The target is an intracellular proteinase inhibitor BsuPI domain-containing protein from a Euryarchaeota archaeon, possibly just one domain of it: MLLVLPTLQGPDRVDPRRGHLVVEMDRTTYGIGELVRFSLYNGKGDAIFLACSAPWVVSRAIEGEWRWVEDHPCEGGAIPLESGATYAASWRSETQNASASLVPVEPGYYRLDVIAFPCPETWDGCRFVDLPAFFWIR

The starting binder was an antibody Fv: VH: EVQLVESGGGLIQPGGSLRLSCAASGLSISDFPMSWVRQAPGKGLEWVSVLRGRGYTYYAGSVKGRFTISRDNSKNTLYLQMNSLRAEDTAVYYCARNNFYYYMDVWGQGTTVTVSS VL: DIQMTQSPSSLSASVGDRVTITCRASQSGFFIYNWYQQKPGKAPKLLIYAADNLHSGVPSRFSGSGSGTDFTLTISSLQPEDFATYYCQQTDFFKSSTFGPGTKVDIK

Co-folded model of the target and the binder:
């Protein structure tokens, strides 16, 4: 059986992420203690830079404020992210209790911010951007 | 009202130890990176240390191995344990709240440490 | 280690003058730059964060600019209450910070 598609030639489809830095979450709602997977896609025409291996933070909405939930070491020097490349990471949705033991985070509304330098070089005019993604833990 | 109040400064001989405290009110220190910054008499500001959420710590090279930043969340208090003190550690010590590692937007009024024979 | 310089180390100016203070890092990189004001006997106060964002309550005569290794604080029309020492700060995200040596501004 032969597939014939010659008459379906049209303009190239435009990836809606083209020209943009896009943070994508694997879900918009997670269970308690579930692993949160996310990525930063570089849809721009040039490389961008991440300040380190894990340039992101997690906050929870509490009483109209964003309160810091996740922290981690930010190791190594700057990492280039080439045009069309993806930085992928995950967060085990846990935090320390008063005894310094790891426990699942509280249910609630969360944001994850990826921090990037959206410029091909750090020279001349490059300023960081804070790229949020929002999700629930229920 | 958000406040940071440092204490524990004093006069100490070289080689001695002190522990500084920074009591917070109107904010939870576990919600923000917290820093120590010092200023020697007549000199500029010198960053000393930062404590981040899960207990990650970073130190200026001049104090690494001698100073330890910590906190007690139940007392909402940040600490700086200073060991093997030297004359060049003489300064006013400030604690400060970082706002997501970008800047220090809340400062205490400082506590004075004097290291001399 | 990053070293920071500030220029000038001190200056005297008249009320109404435009004042420019420059901060320079010893190497380029992926850093954030902030500016602080400190009056004698007082704790520092944040003026500018992330190169050019005015902190809440800071007068609009203060502005920041720059990129790479060179960053500038400008006071467009110096006022008597602007007598102070000004510090730039470079922060290496998540990790460490370095202050410049300061610029003392005296009002004539």
């Amino acid at each position: 059986m032969l597939l014939v598609l010659p008459t379906l030639q049209g303009p190239d489809r435009v990836d809606p992420r083209r020209g943009h830095l896009v943070v994508e979450m694997d879900r918009t709602t997670y269970g308690i203690g579930e692993l949160v997977r996310f990525s930063l896609y570089n849809g721009k025409g040039d490389a961008i830079f991440l300040a380190c291996s894990a340039p992101w933070v997690v906050s929870r909405a509490i009483e109209g404020e964003w309160r810091w939930v996740e922290d981690h070491p930010c190791e190594g020097g700057a990492i280039p992210l080439e045009s069309g490349a993806t930085y992928a990471a995950s967060w085990r949705s846990e935090t320390q209790n008063a005894s310094a033991s790891l426990v699942p985070v509280e249910p609630g509304y969360y944001r994850l911010d990826v921090i990037a330098f959206p410029c091909p070089e750090t020279w001349d005019g490059c300023r960081f951007v804070d790229l949020p993604a929002f999700f629930w833990i229920r | 009202e958000v406040q940071l109040v440092e204490s524990g400064g004093g006069l100490i001989q070289p080689g001695g130890s002190l522990r500084l405290s920074c009591a917070a009110s109107g904010l939870s220190i576990s919600d923000f990176p917290m820093s120590w910054v010092r200023q020697a008499p007549g000199k500029g500001l010198e960053w000393v240390s930062v404590l981040r959420g899960r207990g990650y710590t970073y130190y200026a090279g001049s104090v690494k191995g001698r100073f330890t930043i910590s906190r007690d969340n139940s007392k909402n208090t940040l600490y700086l344990q200073m060991n093997s003190l030297r004359a060049e550690d003489t300064a006013v010590y400030y604690c400060a709240r970082n706002n997501f590692y970008y800047y220090m937007d809340v400062w205490g009024q400082g506590t004075t440490v004097t290291v001399s024979s | 280690d990053i070293q920071m310089t500030q220029s000038p180390s001190s200056l005297s100016a008249s009320v109404g003058d435009r004042v420019t203070i420059t901060c320079r890092a010893s190497q380029s990189g992926f850093f954030i730059y902030n500016w602080y004001q400190q009056k004698p006997g007082k704790a520092p106060k944040l003026l500018i964060y992330a190169a050019d964002n005015l902190h809440s309550g800071v007068p609009s005569r203060f502005s920041g600019s720059g990129s790479g290794t060179d960053f500038t604080l400008t006071i467009s029309s110096l006022q008597p209450e602007d007598f102070a020492t000004y510090y730039c700060q470079q922060t290496d995200f998540f990790k460490s910070s370095t202050f410049g040596p300061g610029t003392k501004v005296d009002i004539k």

The site offered aromatic and aliphatic side chains on strands, including target Val57, Trp68, Ile115 and Phe128, and an acidic stretch around target Glu70 and Asp71. I will mark binder residues heavy or light, numbered sequentially along each chain; unmarked residues are the target's. Every structure and binding effect here came from a prediction model, and none was measured. Our baseline is always the best design so far.

Trial 1 combined heavy p.Pro33Arg, heavy p.Tyr101Leu and light p.Phe94Trp. The proline had touched Trp68, the tyrosine Val57 and Ile115, and the phenylalanine Cys52, Val57 and Cys74. One would expect this variant to bind more tightly than the start, and it became the baseline. The arginine formed a salt bridge with Asp71, the leucine kept Val57, and the tryptophan covered Ala51, Pro55, Cys74 and Ile115. Charge pairing and a broader ring may both have helped.

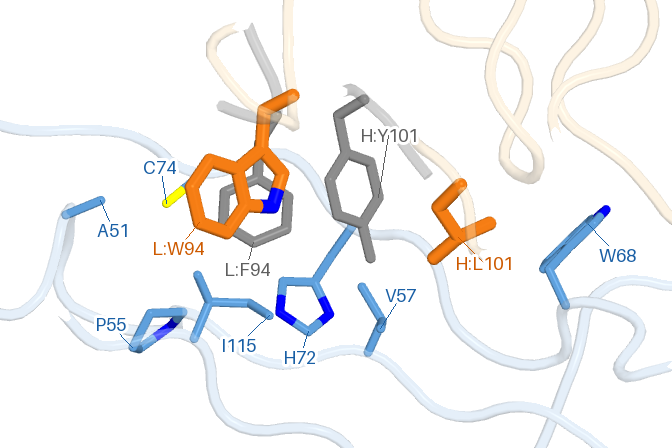
Light p.Phe94Trp and heavy p.Tyr101Leu near target Pro55, Val57, Cys74 and Ile115, with old side chains gray, new ones orange and target residues blue. Only one of the repeated predictions is pictured each time, with dashes for its possible hydrogen bonds; some don't hold up in repeat predictions, and the text doesn't count them.

Trial 2 brought heavy p.Gly53Leu and heavy p.Phe100Pro. The glycine backbone had hydrogen-bonded to Asp71, while the phenylalanine lay against Trp66 and Arg111. In the modelled complex, the pair enhanced affinity and was carried forward. The leucine met Trp68 and Asp71, and the proline settled against Ser59, Trp66, Arg67 and Trp68. Heavy Phe32, heavy Arg33 and heavy Asn98 also engaged Trp68, suggesting a closer fit around that tryptophan.

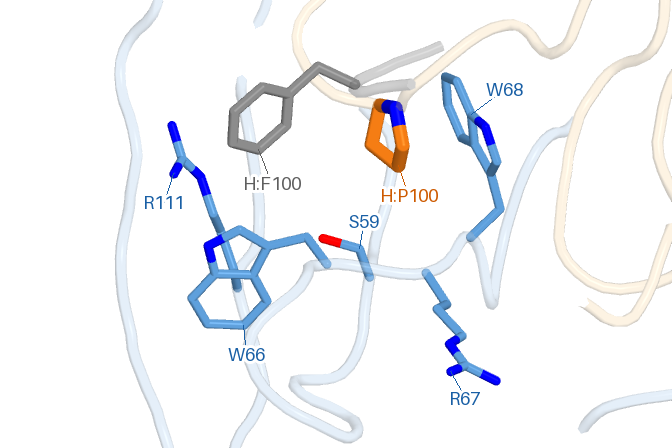
Heavy p.Phe100Pro beside target Ser59, Trp66, Arg67, Trp68 and Arg111.

Trial 3 made heavy p.Arg52Phe, light p.Gly29Glu and light p.Phe31Leu. The arginine had paired with Asp71 and hydrogen-bonded to the Asp71 and His72 backbones; the light residues had little or no contact. According to the model, binding decreased sharply. The new phenylalanine rested on Asp71, His72 and Pro73, and both light replacements grazed Trp123. A phenyl ring cannot supply arginine's polar bonds, which probably mattered.

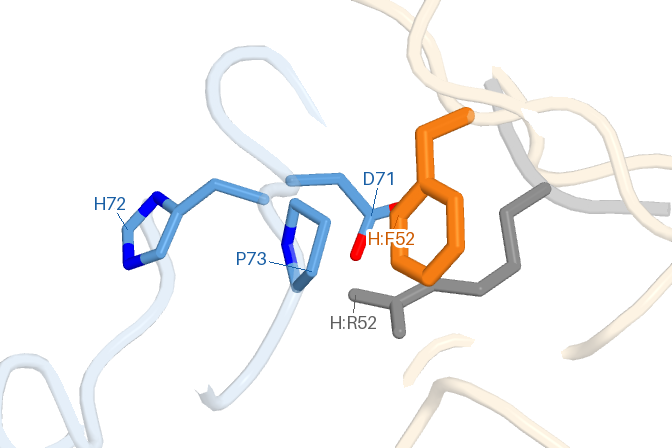
Heavy p.Arg52Phe with target Asp71, His72 and Pro73.

In trial 4 came heavy p.Tyr56Arg and heavy p.Tyr58Gly. The first tyrosine had leaned on Pro73, and the second only brushed it. The predicted verdict was unfavorable. The arginine kept Pro73, the glycine made no lasting contact, and heavy Arg54 lost its salt bridge to Glu70. Perhaps replacing a ring with flexible glycine loosened the loop.

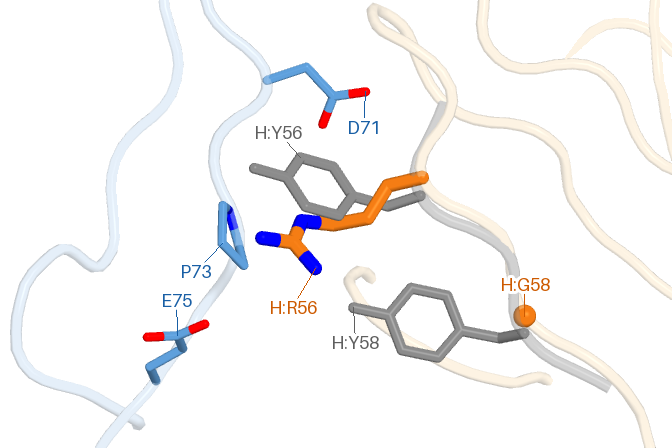
Heavy p.Tyr56Arg and heavy p.Tyr58Gly near target Asp71, Pro73 and Glu75.

Trial 5 paired heavy p.Arg52Gly with heavy p.Tyr56Arg, replacing the arginine on Asp71 and His72 and the tyrosine on Pro73. The variant behaved in the model as a severely compromised binder. The Pro73 contact survived, but glycine scarcely reached Asp71. Again, I would suspect the missing polar bonds at heavy 52.

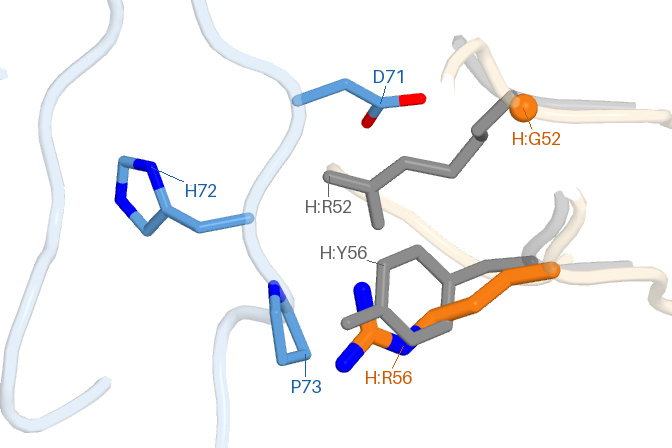
Heavy p.Tyr56Arg and heavy p.Arg52Gly beside target Asp71, His72 and Pro73.

Trial 6 moved to light p.Ala50Leu and light p.Asp52Tyr. The alanine had sat against Phe128, and the aspartate had formed a salt bridge with Arg127. One would expect this variant to bind far more weakly than the baseline. Both replacements touched the same partners, but the salt bridge was gone. Lost charge pairing, added bulk or both could have been responsible.

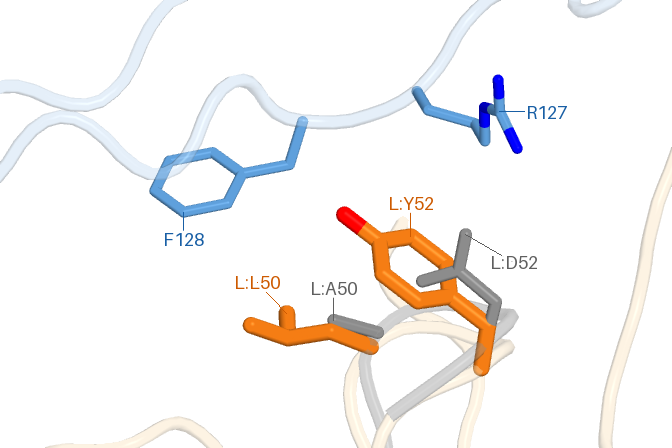
Light p.Ala50Leu and light p.Asp52Tyr with target Arg127 and Phe128.

Trial 7 combined heavy p.Arg54Lys and heavy p.Tyr56Arg. The old arginine had paired with Glu70, and the tyrosine had touched Pro73. For the modelled complex, these changes were affinity-enhancing, and both entered the baseline. The lysine only skimmed Glu70, while the new arginine kept Pro73 and formed a salt bridge with Glu75. That bridge plausibly helped. Notice that the same arginine had not made it in trials 4 and 5, so its value seemed to depend on its neighbors.

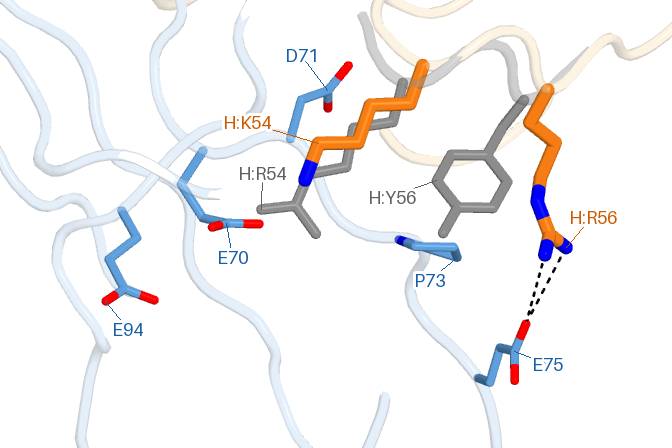
Heavy p.Tyr56Arg and heavy p.Arg54Lys near target Glu70, Pro73 and Glu75.

Trial 8 introduced heavy p.Tyr102Phe and light p.Lys95Arg. The tyrosine had hydrogen-bonded to Asp113 and Asp130 and touched Ile115 and Phe128; the lysine had no stable partner by then. According to the model, binding decreased. The phenylalanine lay against Val57, Trp68 and Ile115, and the arginine stayed unengaged. The likely cost was the hydroxyl that had served both aspartates.

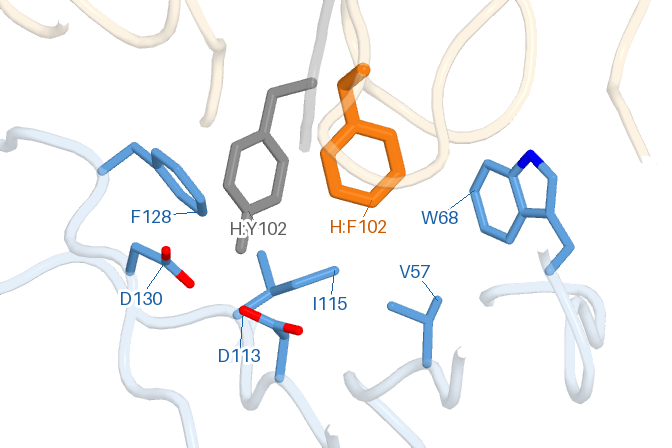
Heavy p.Tyr102Phe among target Val57, Trp68, Asp113, Ile115 and Asp130.

Trial 9 repeated heavy p.Tyr102Phe and light p.Lys95Arg, adding heavy p.Asn99Ala at a residue that just grazed Trp68. Against the baseline, the computed verdict was unfavorable. The alanine grazed Trp68 too, and new hydrogen bonds to the Trp68 and Cys74 backbones elsewhere apparently did not make up for the missing hydroxyl.

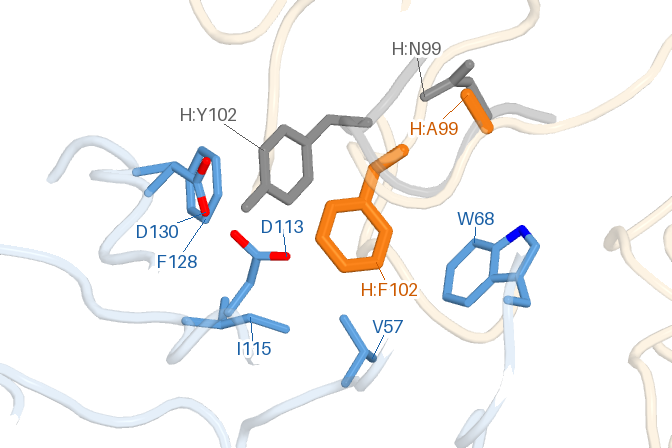
Heavy p.Tyr102Phe and heavy p.Asn99Ala near target Trp68, Asp113 and Asp130.

Trial 10 joined heavy p.Asn98Ile to light p.Lys95Arg. The asparagine had bonded to Trp68 through its backbone, and the lysine had been unengaged. The variant behaved as a weaker binder in the prediction. The backbone bond remained and the arginine found no partner, but heavy Tyr102 lost Phe128 and its hydrogen bond to Asp130. The damage may therefore have been indirect.

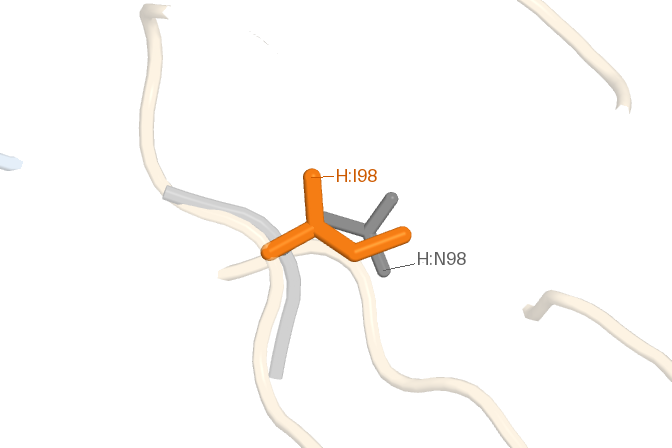
Heavy p.Asn98Ile, with no target residue near enough to draw.

Trial 11 tried heavy p.Leu53Ile, where leucine lay against Trp68 and Asp71, with light p.Lys95Arg at the unengaged lysine. One would expect about equally tight binding, and the baseline stayed. Isoleucine kept both partners, as suits a similar hydrophobic side chain. The arginine hydrogen-bonded to the Cys74 backbone, without evident net benefit.

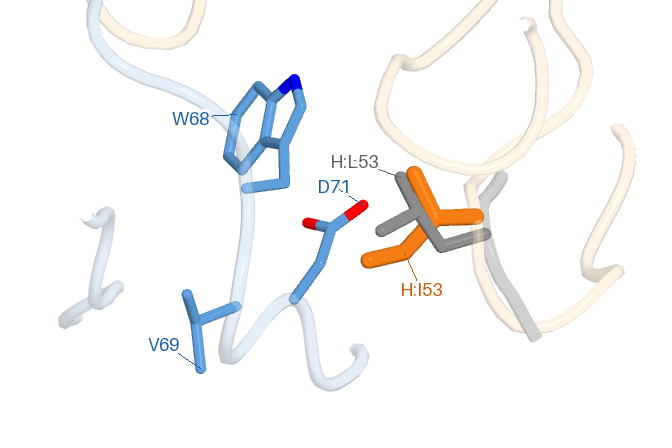
Heavy p.Leu53Ile beside target Trp68, Val69 and Asp71.

Trial 12 put heavy p.Leu53Ile with heavy p.Asn99Ala, replacing the leucine on Trp68 and Asp71 and the asparagine at the edge of Trp68. In the computed complex, this reduced affinity. Those contacts persisted, though heavy Leu101 left Trp66 and light Ser67 left Trp123. Trial 11 makes me suspect the alanine, but its own contacts did not explain the loss.

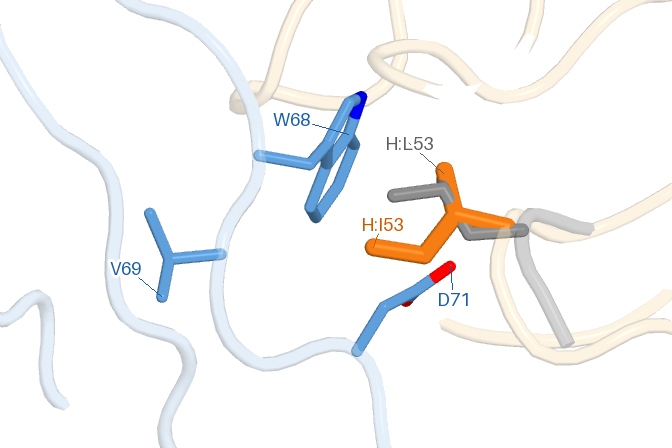
Heavy p.Leu53Ile with target Trp68, Val69 and Asp71 around it.

Trial 13 made heavy p.Phe32Leu, light p.Phe30Val and light p.Phe31Ile. The first ring had contacted Arg67 and Trp68, the second Phe49, Ala78 and Phe117, and the third had brushed Phe117 and Phe128. According to the model, binding fell steeply. The binder could not be placed reliably, so I cannot give new contacts. Removing aromatic surface from both chains may have been too much.

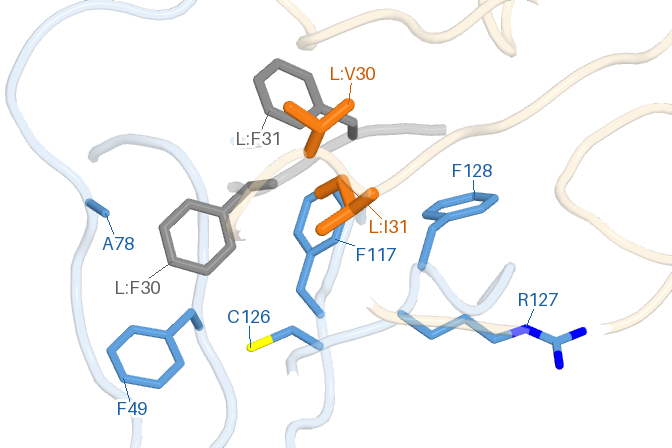
Light p.Phe30Val and light p.Phe31Ile, laid onto the baseline's pose, near target Phe49, Ala78, Phe117 and Phe128.

Trial 14 brought heavy p.Arg52Lys and heavy p.Leu101Tyr. The arginine had held Asp71 and His72, and the leucine had touched Trp66. The predicted verdict was strongly unfavorable. Lysine kept the His72 backbone bond but merely touched Asp71, while the restored tyrosine met Asp130, and heavy Arg97 lost its salt bridge to Glu65. Positive charge alone may not replace arginine's branched hydrogen-bonding group, though the tyrosine could share the blame.

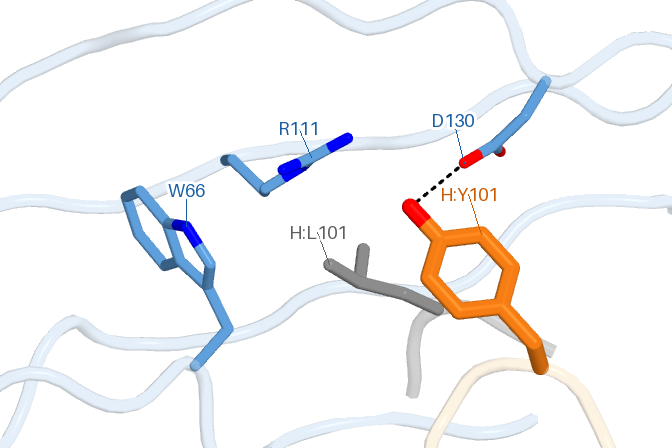
Heavy p.Leu101Tyr near target Trp66, Arg111 and Asp130.

Trial 15 combined light p.Ala50Ile and light p.Trp94Met. The alanine had touched Phe128, and the tryptophan had spanned Pro55, Trp56, Val57, Cys74 and Ile115. The variant behaved as a much poorer binder in the model. Isoleucine reached Phe128 and Asp130, but methionine met only Pro73 and Cys74, and heavy Tyr102 lost its bond to Asp130. A thin side chain probably could not cover the tryptophan's patch, and bulk at light 50 may again have interfered.

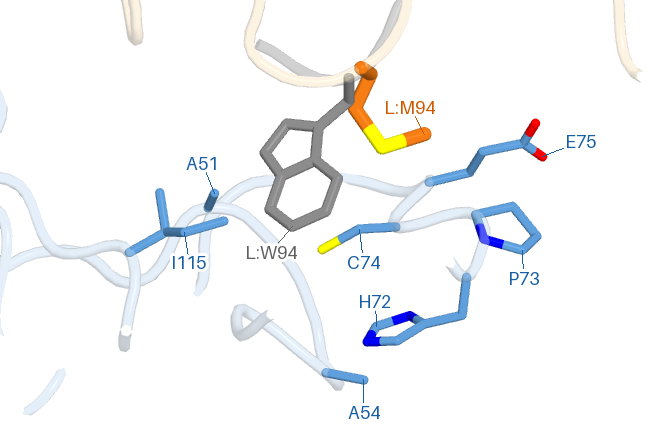
Light p.Trp94Met among target Ala51, Pro73, Cys74 and Ile115.

Trial 16 introduced heavy p.Asp31Asn, heavy p.Pro100Met and light p.Phe30Gly. The aspartate had paired with Arg67, the proline had fitted against Ser59 and Trp66 through Trp68, and the phenylalanine against Phe49, Ala78 and Phe117. One would expect far weaker binding than the baseline's. No trustworthy arrangement of the complex emerged. A charge, a backbone constraint and an aromatic ring went together, so I cannot single one out.

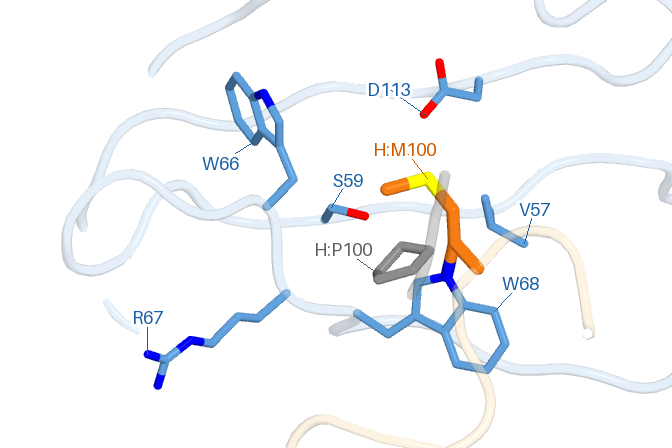
Heavy p.Pro100Met near target Ser59, Trp66, Arg67 and Trp68.

Trial 17 paired heavy p.Leu101Met with light p.Asp52Glu. The leucine had touched Trp66, and the aspartate had bridged to Arg127. In the modelled complex, the pair was roughly affinity-neutral, and the baseline stayed. Methionine kept Trp66 and added Arg111, while glutamate preserved the salt bridge. Both were probably tolerated because they conserved the chemistry.

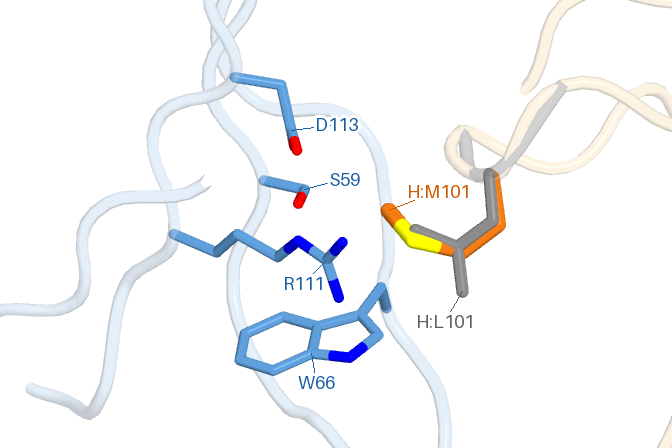
Heavy p.Leu101Met beside target Ser59, Trp66, Arg111 and Asp113.

So the best design carried the changes from trials 1, 2 and 7. It was predicted to bind far better than the start, with a confidently modelled interface. Here is its sequence: VH: EVQLVESGGGLIQPGGSLRLSCAASGLSISDFRMSWVRQAPGKGLEWVSVLRLKGRTYYAGSVKGRFTISRDNSKNTLYLQMNSLRAEDTAVYYCARNNPLYYMDVWGQGTTVTVSS VL: DIQMTQSPSSLSASVGDRVTITCRASQSGFFIYNWYQQKPGKAPKLLIYAADNLHSGVPSRFSGSGSGTDFTLTISSLQPEDFATYYCQQTDFWKSSTFGPGTKVDIK

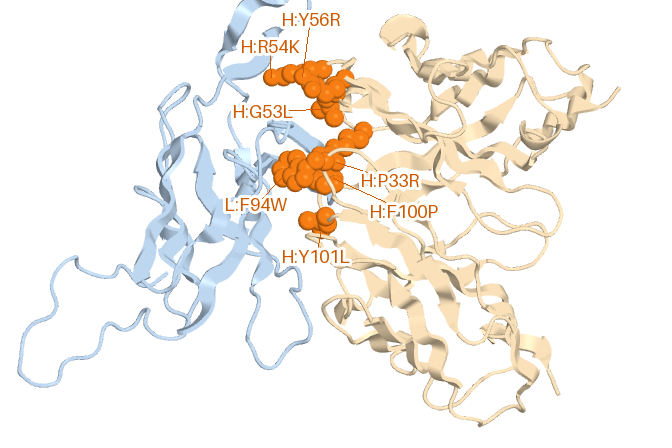
The whole final complex, with the target pale blue, the binder pale orange and side chains that differ from the start as orange spheres.

What, then, does this target want? Remember that changes came in groups, so individual preferences are inferences. Along the acidic loop, the predictions favored arginines: heavy 33 and heavy 52 for Asp71 and, alongside heavy Lys54, heavy 56 for Glu75. Around Trp68, they favored heavy Phe32, heavy Pro100 and leucine or isoleucine at heavy 53. They favored broad rings at light 30 and light 94 over the hydrophobic patches, heavy Tyr102 with its hydroxyl at Asp113 and Asp130, and acidic side chains at heavy 31 and light 52, facing Arg67 and Arg127. By the same predictions, I would avoid replacing heavy Arg52, shrinking those rings, dropping that hydroxyl, neutralizing those acids or enlarging light Ala50.